# Reshaping a nanobody against a cyanobacterial toxin

The target is a toxin from Cyanophyceae, or possibly one domain of it: MSKEHRNVKLTLQAEEEFLEIYLYGKENWGKERAELFIIALYERFRLLCNNPEIGRKRDEFYPGCRSWIFENYVIFYQIKDTELEIIGVIHGSKDINLSR

The starting binder is a 122-residue nanobody: QVQLQESGGGLVQAGGSLRLSCAASGTIISLFRAGWYRQAPGKEREFVATIRRSGGTRYADSVKGRFTISRDNAKNTVYLQMNSLKPEDTAVYYCAVVGLLRGDEVVIREYWGQGTQVTVSS

Predicted starting complex, target first:
Amino acid sequence: MSKEHRNVKLTLQAEEEFLEIYLYGKENWGKERAELFIIALYERFRLLCNNPEIGRKRDEFYPGCRSWIFENYVIFYQIKDTELEIIGVIHGSKDINLSR
Amino acid sequence: QVQLQESGGGLVQAGGSLRLSCAASGTIISLFRAGWYRQAPGKEREFVATIRRSGGTRYADSVKGRFTISRDNAKNTVYLQMNSLKPEDTAVYYCAVVGLLRGDEVVIREYWGQGTQVTVSS
């Protein structure tokens, strides 16, 4: 069986941003809607693992960086041998500051 | 069985200080974003302070400059140092943590303490 499967890995920055999205949603839309959104966002990370090269190249941020729009957020990620590394999940209205 | 236990509340005169502690059991506190919240009689629970896993902190405007959140990972404990206390700070103070567990599915884990009373007399 061919093995190009990659695991999702979030950087510390991406994890904090992921949690902030949940907390924002809980405060503004309620826990159930926030949880559904977080599930959908994580599933998008997993779908990107299957076709990681479909994201827009963003080498200006990091060599090999790619981005994908999900709702009002931009997912920034990097393709690695055994993992798809989520570098950031940034609301489209915010300045982009990606740290490693 | 994750449990958060607050302690350090009590009665204090205005201008005084208290240090609240939130001891965690059944988990490792450094895996979480931690925070303090408070609820005064007849009011809704309000945010007080938070500390990110990275160490970044944020405070409600009403307590900025007077309160400090910190974490001691070796003791598995989160603290709230409260200085220059005012009668308006009287409330039940709650510790809460939120974290992400990952695998085939994502799971948000959120835990709350039982609360500790802080009473500031004029």
């Amino acid at each position: 069986m061919s093995k190009e499967h990659r695991n999702v890995k979030l950087t510390l920055q991406a994890e904090e941003e992921f949690l902030e999205i949940y907390l924002y949603g809980k405060e503004n839309w309620g826990k159930e809607r926030a949880e559904l959104f977080i599930i959908a966002l994580y599933e998008r990370f997993r779908l990107l693992c299957n076709n990681p090269e479909i994201g827009r190249k963003r080498d200006e941020f990091y060599p090999g960086c790619r981005s994908w729009i999900f709702e009002n957020y931009v997912i920034f990620y990097q393709i690695k041998d055994t993992e798809l590394e989520i570098i950031g999940v940034i609301h489209g209205s915010k300045d982009i500051n990606l740290s490693r | 069985q994750v449990q958060l236990q607050e302690s350090g509340g009590g009665l204090v005169q205005a201008g005084g200080s208290l240090r609240l502690s939130c001891a965690a059991s059944g988990t490792i506190i450094s895996l979480f974003r931690a925070g303090w919240y408070r609820q005064a009689p007849g009011k809704e629970r309000e945010f007080v302070a938070t500390i990110r896993r990275s160490g970044g902190t944020r405070y409600a405007d009403s307590v900025k400059g007077r309160f400090t959140i910190s974490r001691d990972n070796a003791k598995n404990t989160v603290y709230l140092q409260m200085n220059s206390l005012k009668p308006e700070d009287t409330a039940v103070y709650y510790c809460a943590v939120v974290g992400l567990l990952r695998g085939d599915e994502v799971v948000i884990r959120e835990y709350w303490g039982q609360g500790t009373q802080v009473t500031v007399s004029s």

The target site is mostly helical, combining acidic residues such as E15, E16 and E20 with nonpolar and aromatic ones such as F18, L19, Y22, I38 and Y42. Numbering runs sequentially along each chain, not by an antibody scheme. Every structure and outcome here is computed, with nothing measured in a lab. Each mutant is made from and compared with the current lead, initially the starting design.

## R33Q/R53L/S54N/V98T

What happens when all three binding loops change together?

Result: Predicted binding is reduced. Binder R33 originally forms salt bridges with target E16 and E20, R53 pairs with target E15, and V98 rests against target Y22 and L23. The mutant cannot be placed reliably, and no single replacement can be blamed.

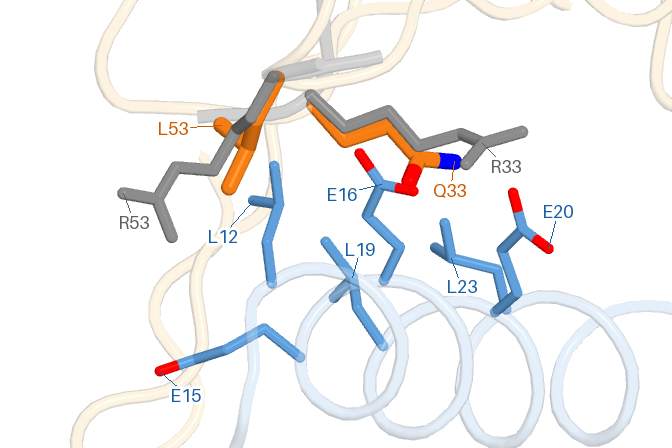
R33Q and R53L (old side chains gray, new ones orange), with target residues including E15, E16 and E20 in blue. In every panel, a dashed line is a polar contact in that particular model; the text goes by what most predictions agree on, which may be fewer bonds.

## R53Y

Can tyrosine stand in for this CDR2 arginine?

Result: Predicted binding is greatly reduced. R53 lies against target L12, pairs with target E15 and makes a backbone hydrogen bond with target E16. The mutant has no dependable pose, plausibly because tyrosine lacks the positive charge.

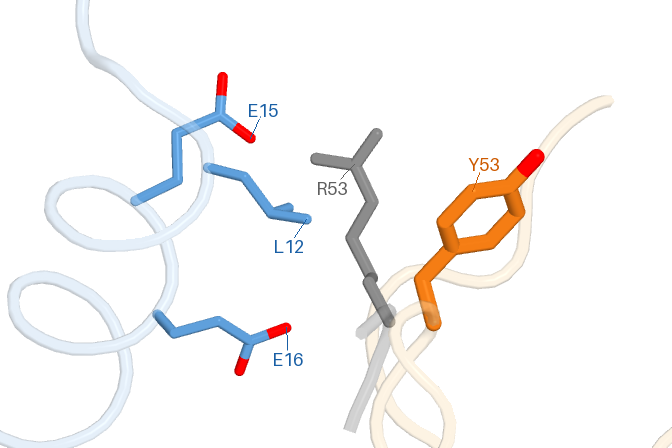
R53Y laid onto the earlier pose, beside target L12, E15 and E16.

## R52G

What if the neighboring arginine loses its side chain?

Result: This leaves predicted binding essentially unchanged. Glycine gives up R52's salt bridge to target E20 and only grazes target E16. Binder R58 picks up the bridge, which may compensate.

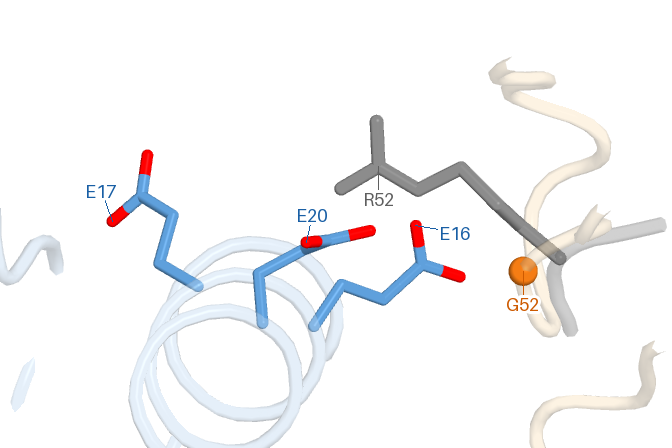
R52G near target E16, E17 and E20.

## R53S

How does a small polar residue fare at position 53?

Result: With serine, predicted binding is reduced, and no trustworthy pose emerges. Since both a small and a large neutral residue fall short, arginine's charge and reach toward target E15 probably matter.

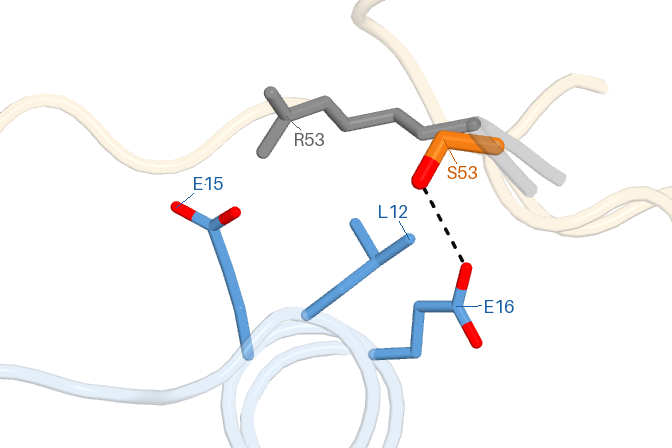
R53S beside target L12, E15 and E16.

## R53G/E105A/I108Y/E110P

What about glycine at 53 alongside three CDR3 replacements?

Result: Predicted binding is sharply reduced. The replacements remove the charges that pair R53 with target E15 and E110 with target K26, and enlarge I108 beside target Y22 and I38. The binder's placement becomes uncertain, and the effects cannot be separated.

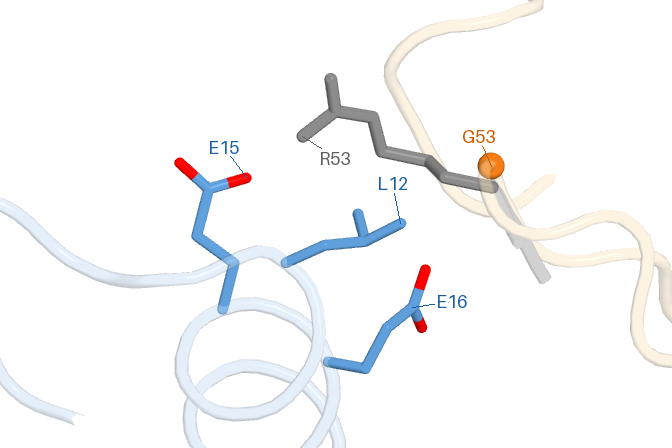
R53G laid onto the earlier pose, with target L12, E15 and E16.

## I108S

Can a hydroxyl group replace a nonpolar side chain in CDR3?

Result: Predicted binding stays about the same. Isoleucine touches target Y22 and I38, whereas serine stays against Y22 and hydrogen-bonds to target Y22 and E35. Polar contacts may offset the lost packing.

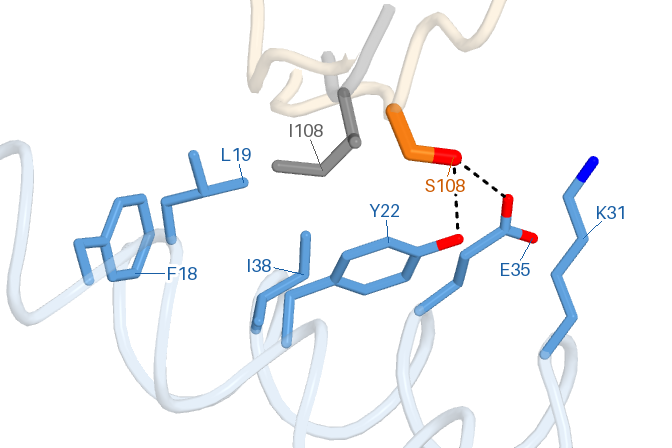
I108S among target residues including Y22, E35 and I38.

## R52K/L100F/D104G/E110R

What follows from a set that enlarges position 100 and reverses the charge at 110?

Result: The set strongly reduces predicted binding and leaves no reliable pose. Binder L100 had leaned on target F18, and E110 had paired with target K26. Crowding by phenylalanine and repulsion by arginine are both possible, but neither is isolated.

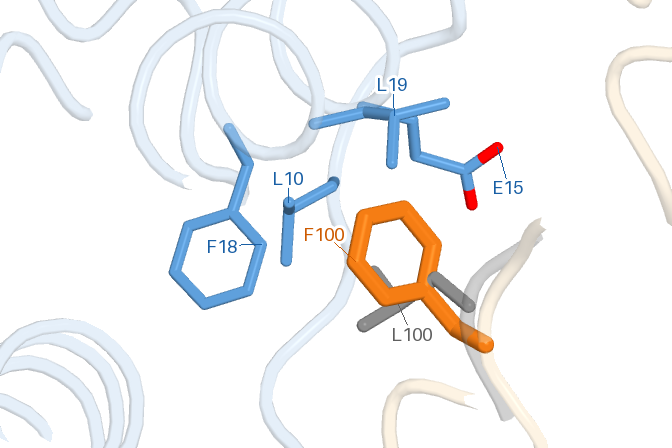
L100F with target L10, E15, F18 and L19.

## R33Q

What does glutamine at this CDR1 position do alone?

Result: Predicted binding is greatly improved, and this mutant replaces the starting design as the current lead. R33's salt bridges to target E16 and E20 give way to a hydrogen bond with E20 and contact with target L23.

Binder R52 lets go of target E20, while binder R58 now pairs with target E20 and E27, and framework F47 also meets E27. The gain may come from this wider rearrangement.

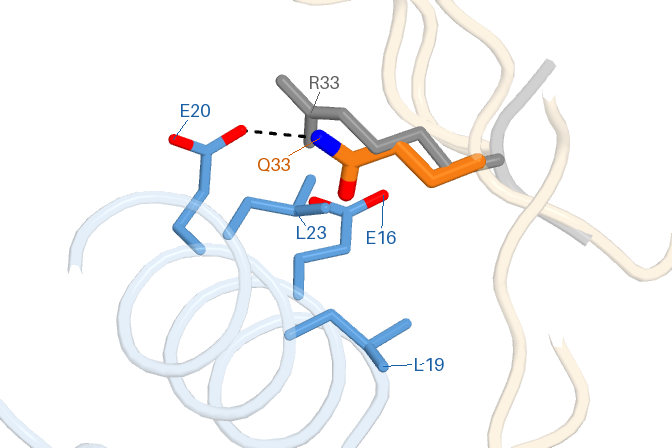
R33Q with target E16, L19, E20 and L23.

## I28D

Does an added negative charge in CDR1 matter?

Result: It improves predicted binding, so I28D joins the current lead. Neither residue at 28 touches the target steadily. Binder V106 regains a contact with target I39 that was lost with R33Q, but the contacts do not clearly explain the gain.

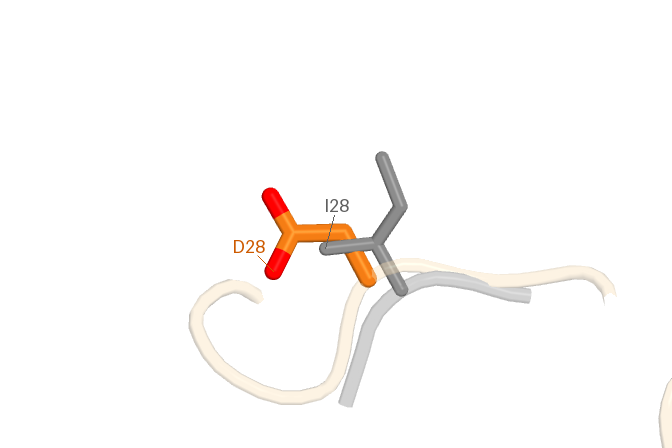
I28D, with no target residue close enough to draw.

## V106L

What does a slightly longer side chain do at 106?

Result: Predicted binding is about level. Valine touches target I39 and Y42, while leucine touches target F18 and Y42, apparently an even trade.

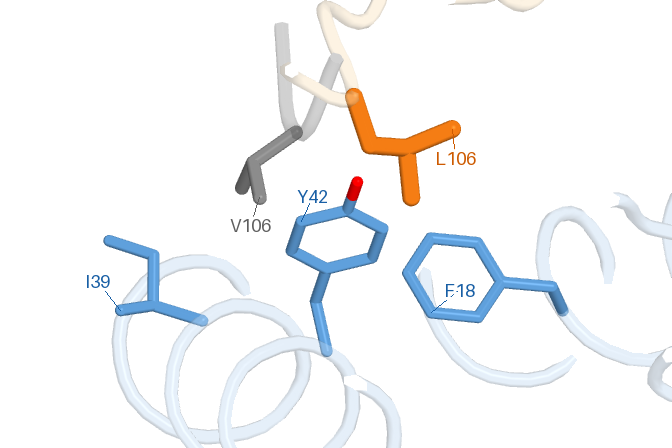
V106L with target F18, I39 and Y42.

## Q33I/R52G/V107I/E110P

How does the binder respond when three polar side chains go and V107 grows?

Result: Predicted binding is reduced by a wide margin. The new side chains cannot reproduce Q33's hydrogen bond to target E20, R52's salt bridge to target E16, or E110's bonds to target Y22 and K26. With no credible pose, each loss remains only a suspect.

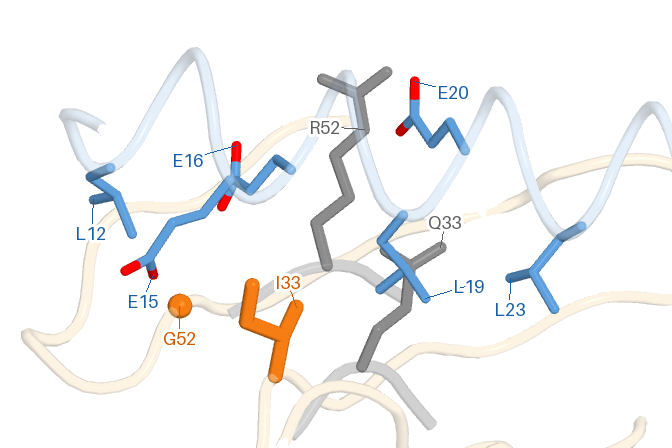
Q33I and R52G near target residues including E16, E20 and L23.

## D104G

What if this CDR3 aspartate becomes flexible glycine?

Result: Little changes in predicted binding. Both residues merely brush the target around Y42, suggesting that the aspartate side chain contributes little.

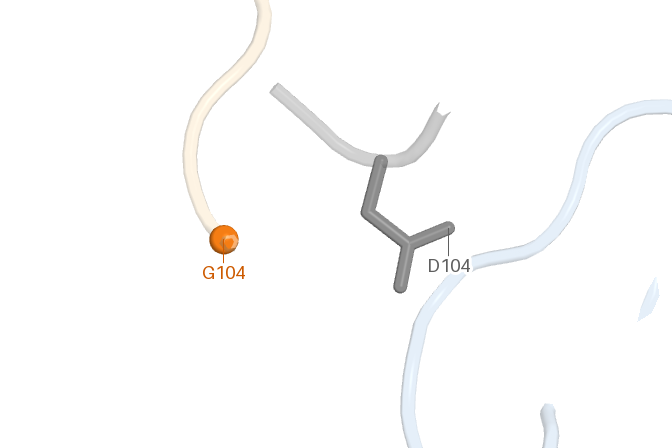
D104G with the old binder laid onto the new pose and no target residue near enough to draw.

## R52K

Can lysine take arginine's place at 52?

Result: Predicted binding is effectively unchanged. Lysine lies against target E16 and E20 without arginine's salt bridge to E16. Like R52G, this suggests a tolerant position.

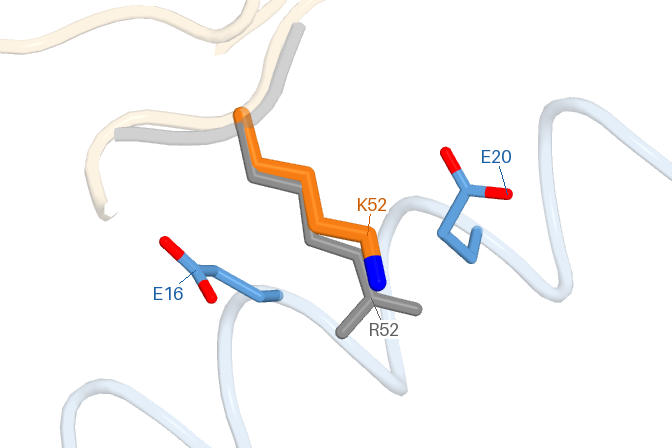
R52K beside target E16 and E20.

## G99S

What happens when a CDR3 glycine gains a small side chain?

Result: Predicted binding is improved, and G99S is carried forward. Either residue only skims target L19, but other contacts shift. Binder L100 gains target Y22 and I38 while leaving E15, and binder Q33 moves from target L23 to L19. Serine may act indirectly by shaping the loop.

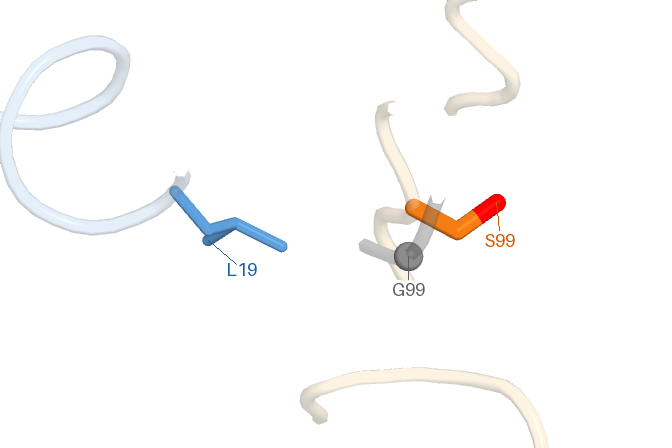
G99S near target L19.

## R52K/L101F/D104G/V106L

What do three familiar replacements do together with L101F?

Result: Together they improve predicted binding, and all four enter the current lead. Binder L106 reaches target F18, I38, I39 and Y42, where valine held only Y42. F101 keeps leucine's partners, target L10, E15, F18 and Y42, and its ring may suit those aromatics.

The other three replacements were each neutral in an earlier lead, but L101F is not tested alone, so the credit belongs to the set.

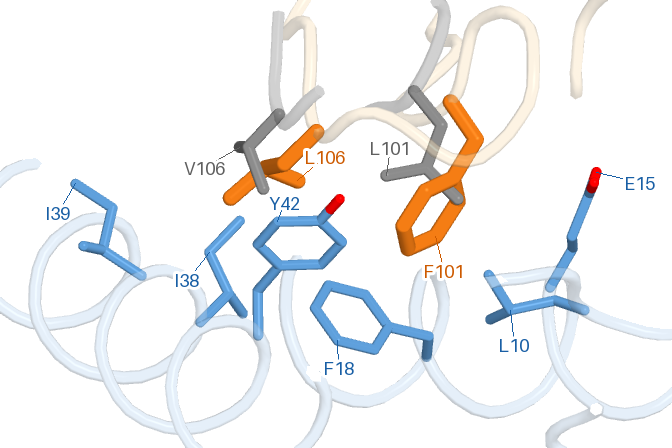
L101F and V106L with target L10, E15, F18, I38, I39 and Y42.

## S54N/G104L/L106Y/I108V

How does a set with more bulk at 104 and 106 fare?

Result: Predicted binding is heavily reduced. Binder Y106 leaves target F18, I38 and I39 for target V8, K9 and L10. L104 loses glycine's backbone hydrogen bond with target Y42, and N54 keeps only the backbone bond with target E16. The added bulk may displace CDR3, though no replacement is isolated.

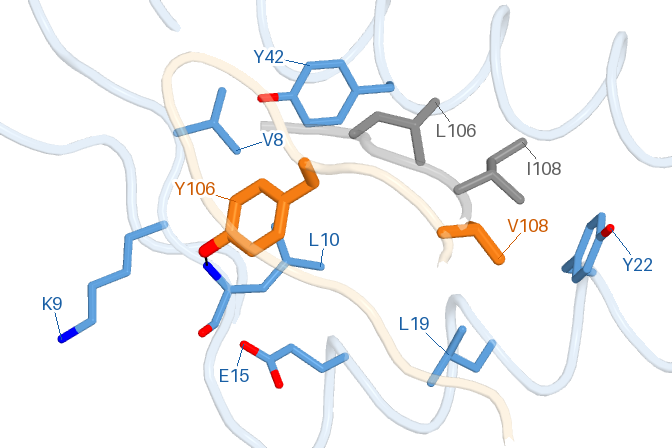
L106Y and I108V with target residues including V8, K9, L10, Y22 and Y42.

## The final design and what the target wants

The best design carries I28D/R33Q/R52K/G99S/L101F/D104G/V106L, and its predicted binding is greatly improved over the start: QVQLQESGGGLVQAGGSLRLSCAASGTDISLFQAGWYRQAPGKEREFVATIKRSGGTRYADSVKGRFTISRDNAKNTVYLQMNSLKPEDTAVYYCAVVSLFRGGELVIREYWGQGTQVTVSS

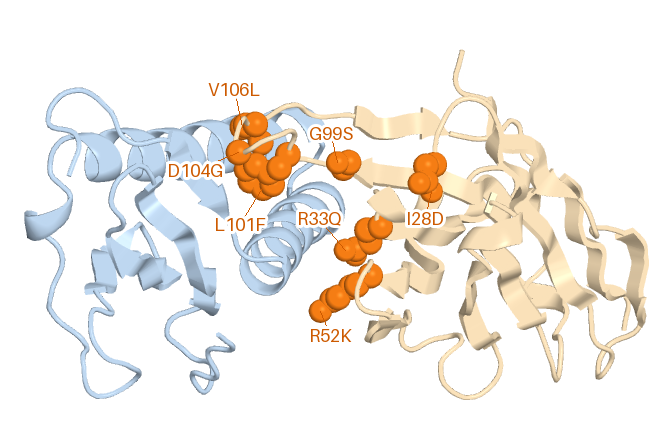
The final complex, with the target pale blue, the binder pale orange and side chains that differ from the start as orange spheres.

Against the target's acidic residues, the predictions favor carefully placed charge. Binder R53 pairs with target E15, and binder R58 with target E20 and E27. Position 33 does better with neutral glutamine than with arginine, while 52 accepts lysine or glycine as single replacements.

Against the target's nonpolar surface around F18, I38 and Y42, they favor hydrophobic CDR3 side chains: L100, F101 and L106. Binder E110 adds bonds to target Y22 and K26. Binder S99 and D28 help with little or no direct contact.

The predictions argue most clearly against replacing R53, since every mutant lacking it fares worse. They also discourage proline or arginine at 110 and extra bulk at 100, 104 and 106, though that evidence comes only from combined replacements.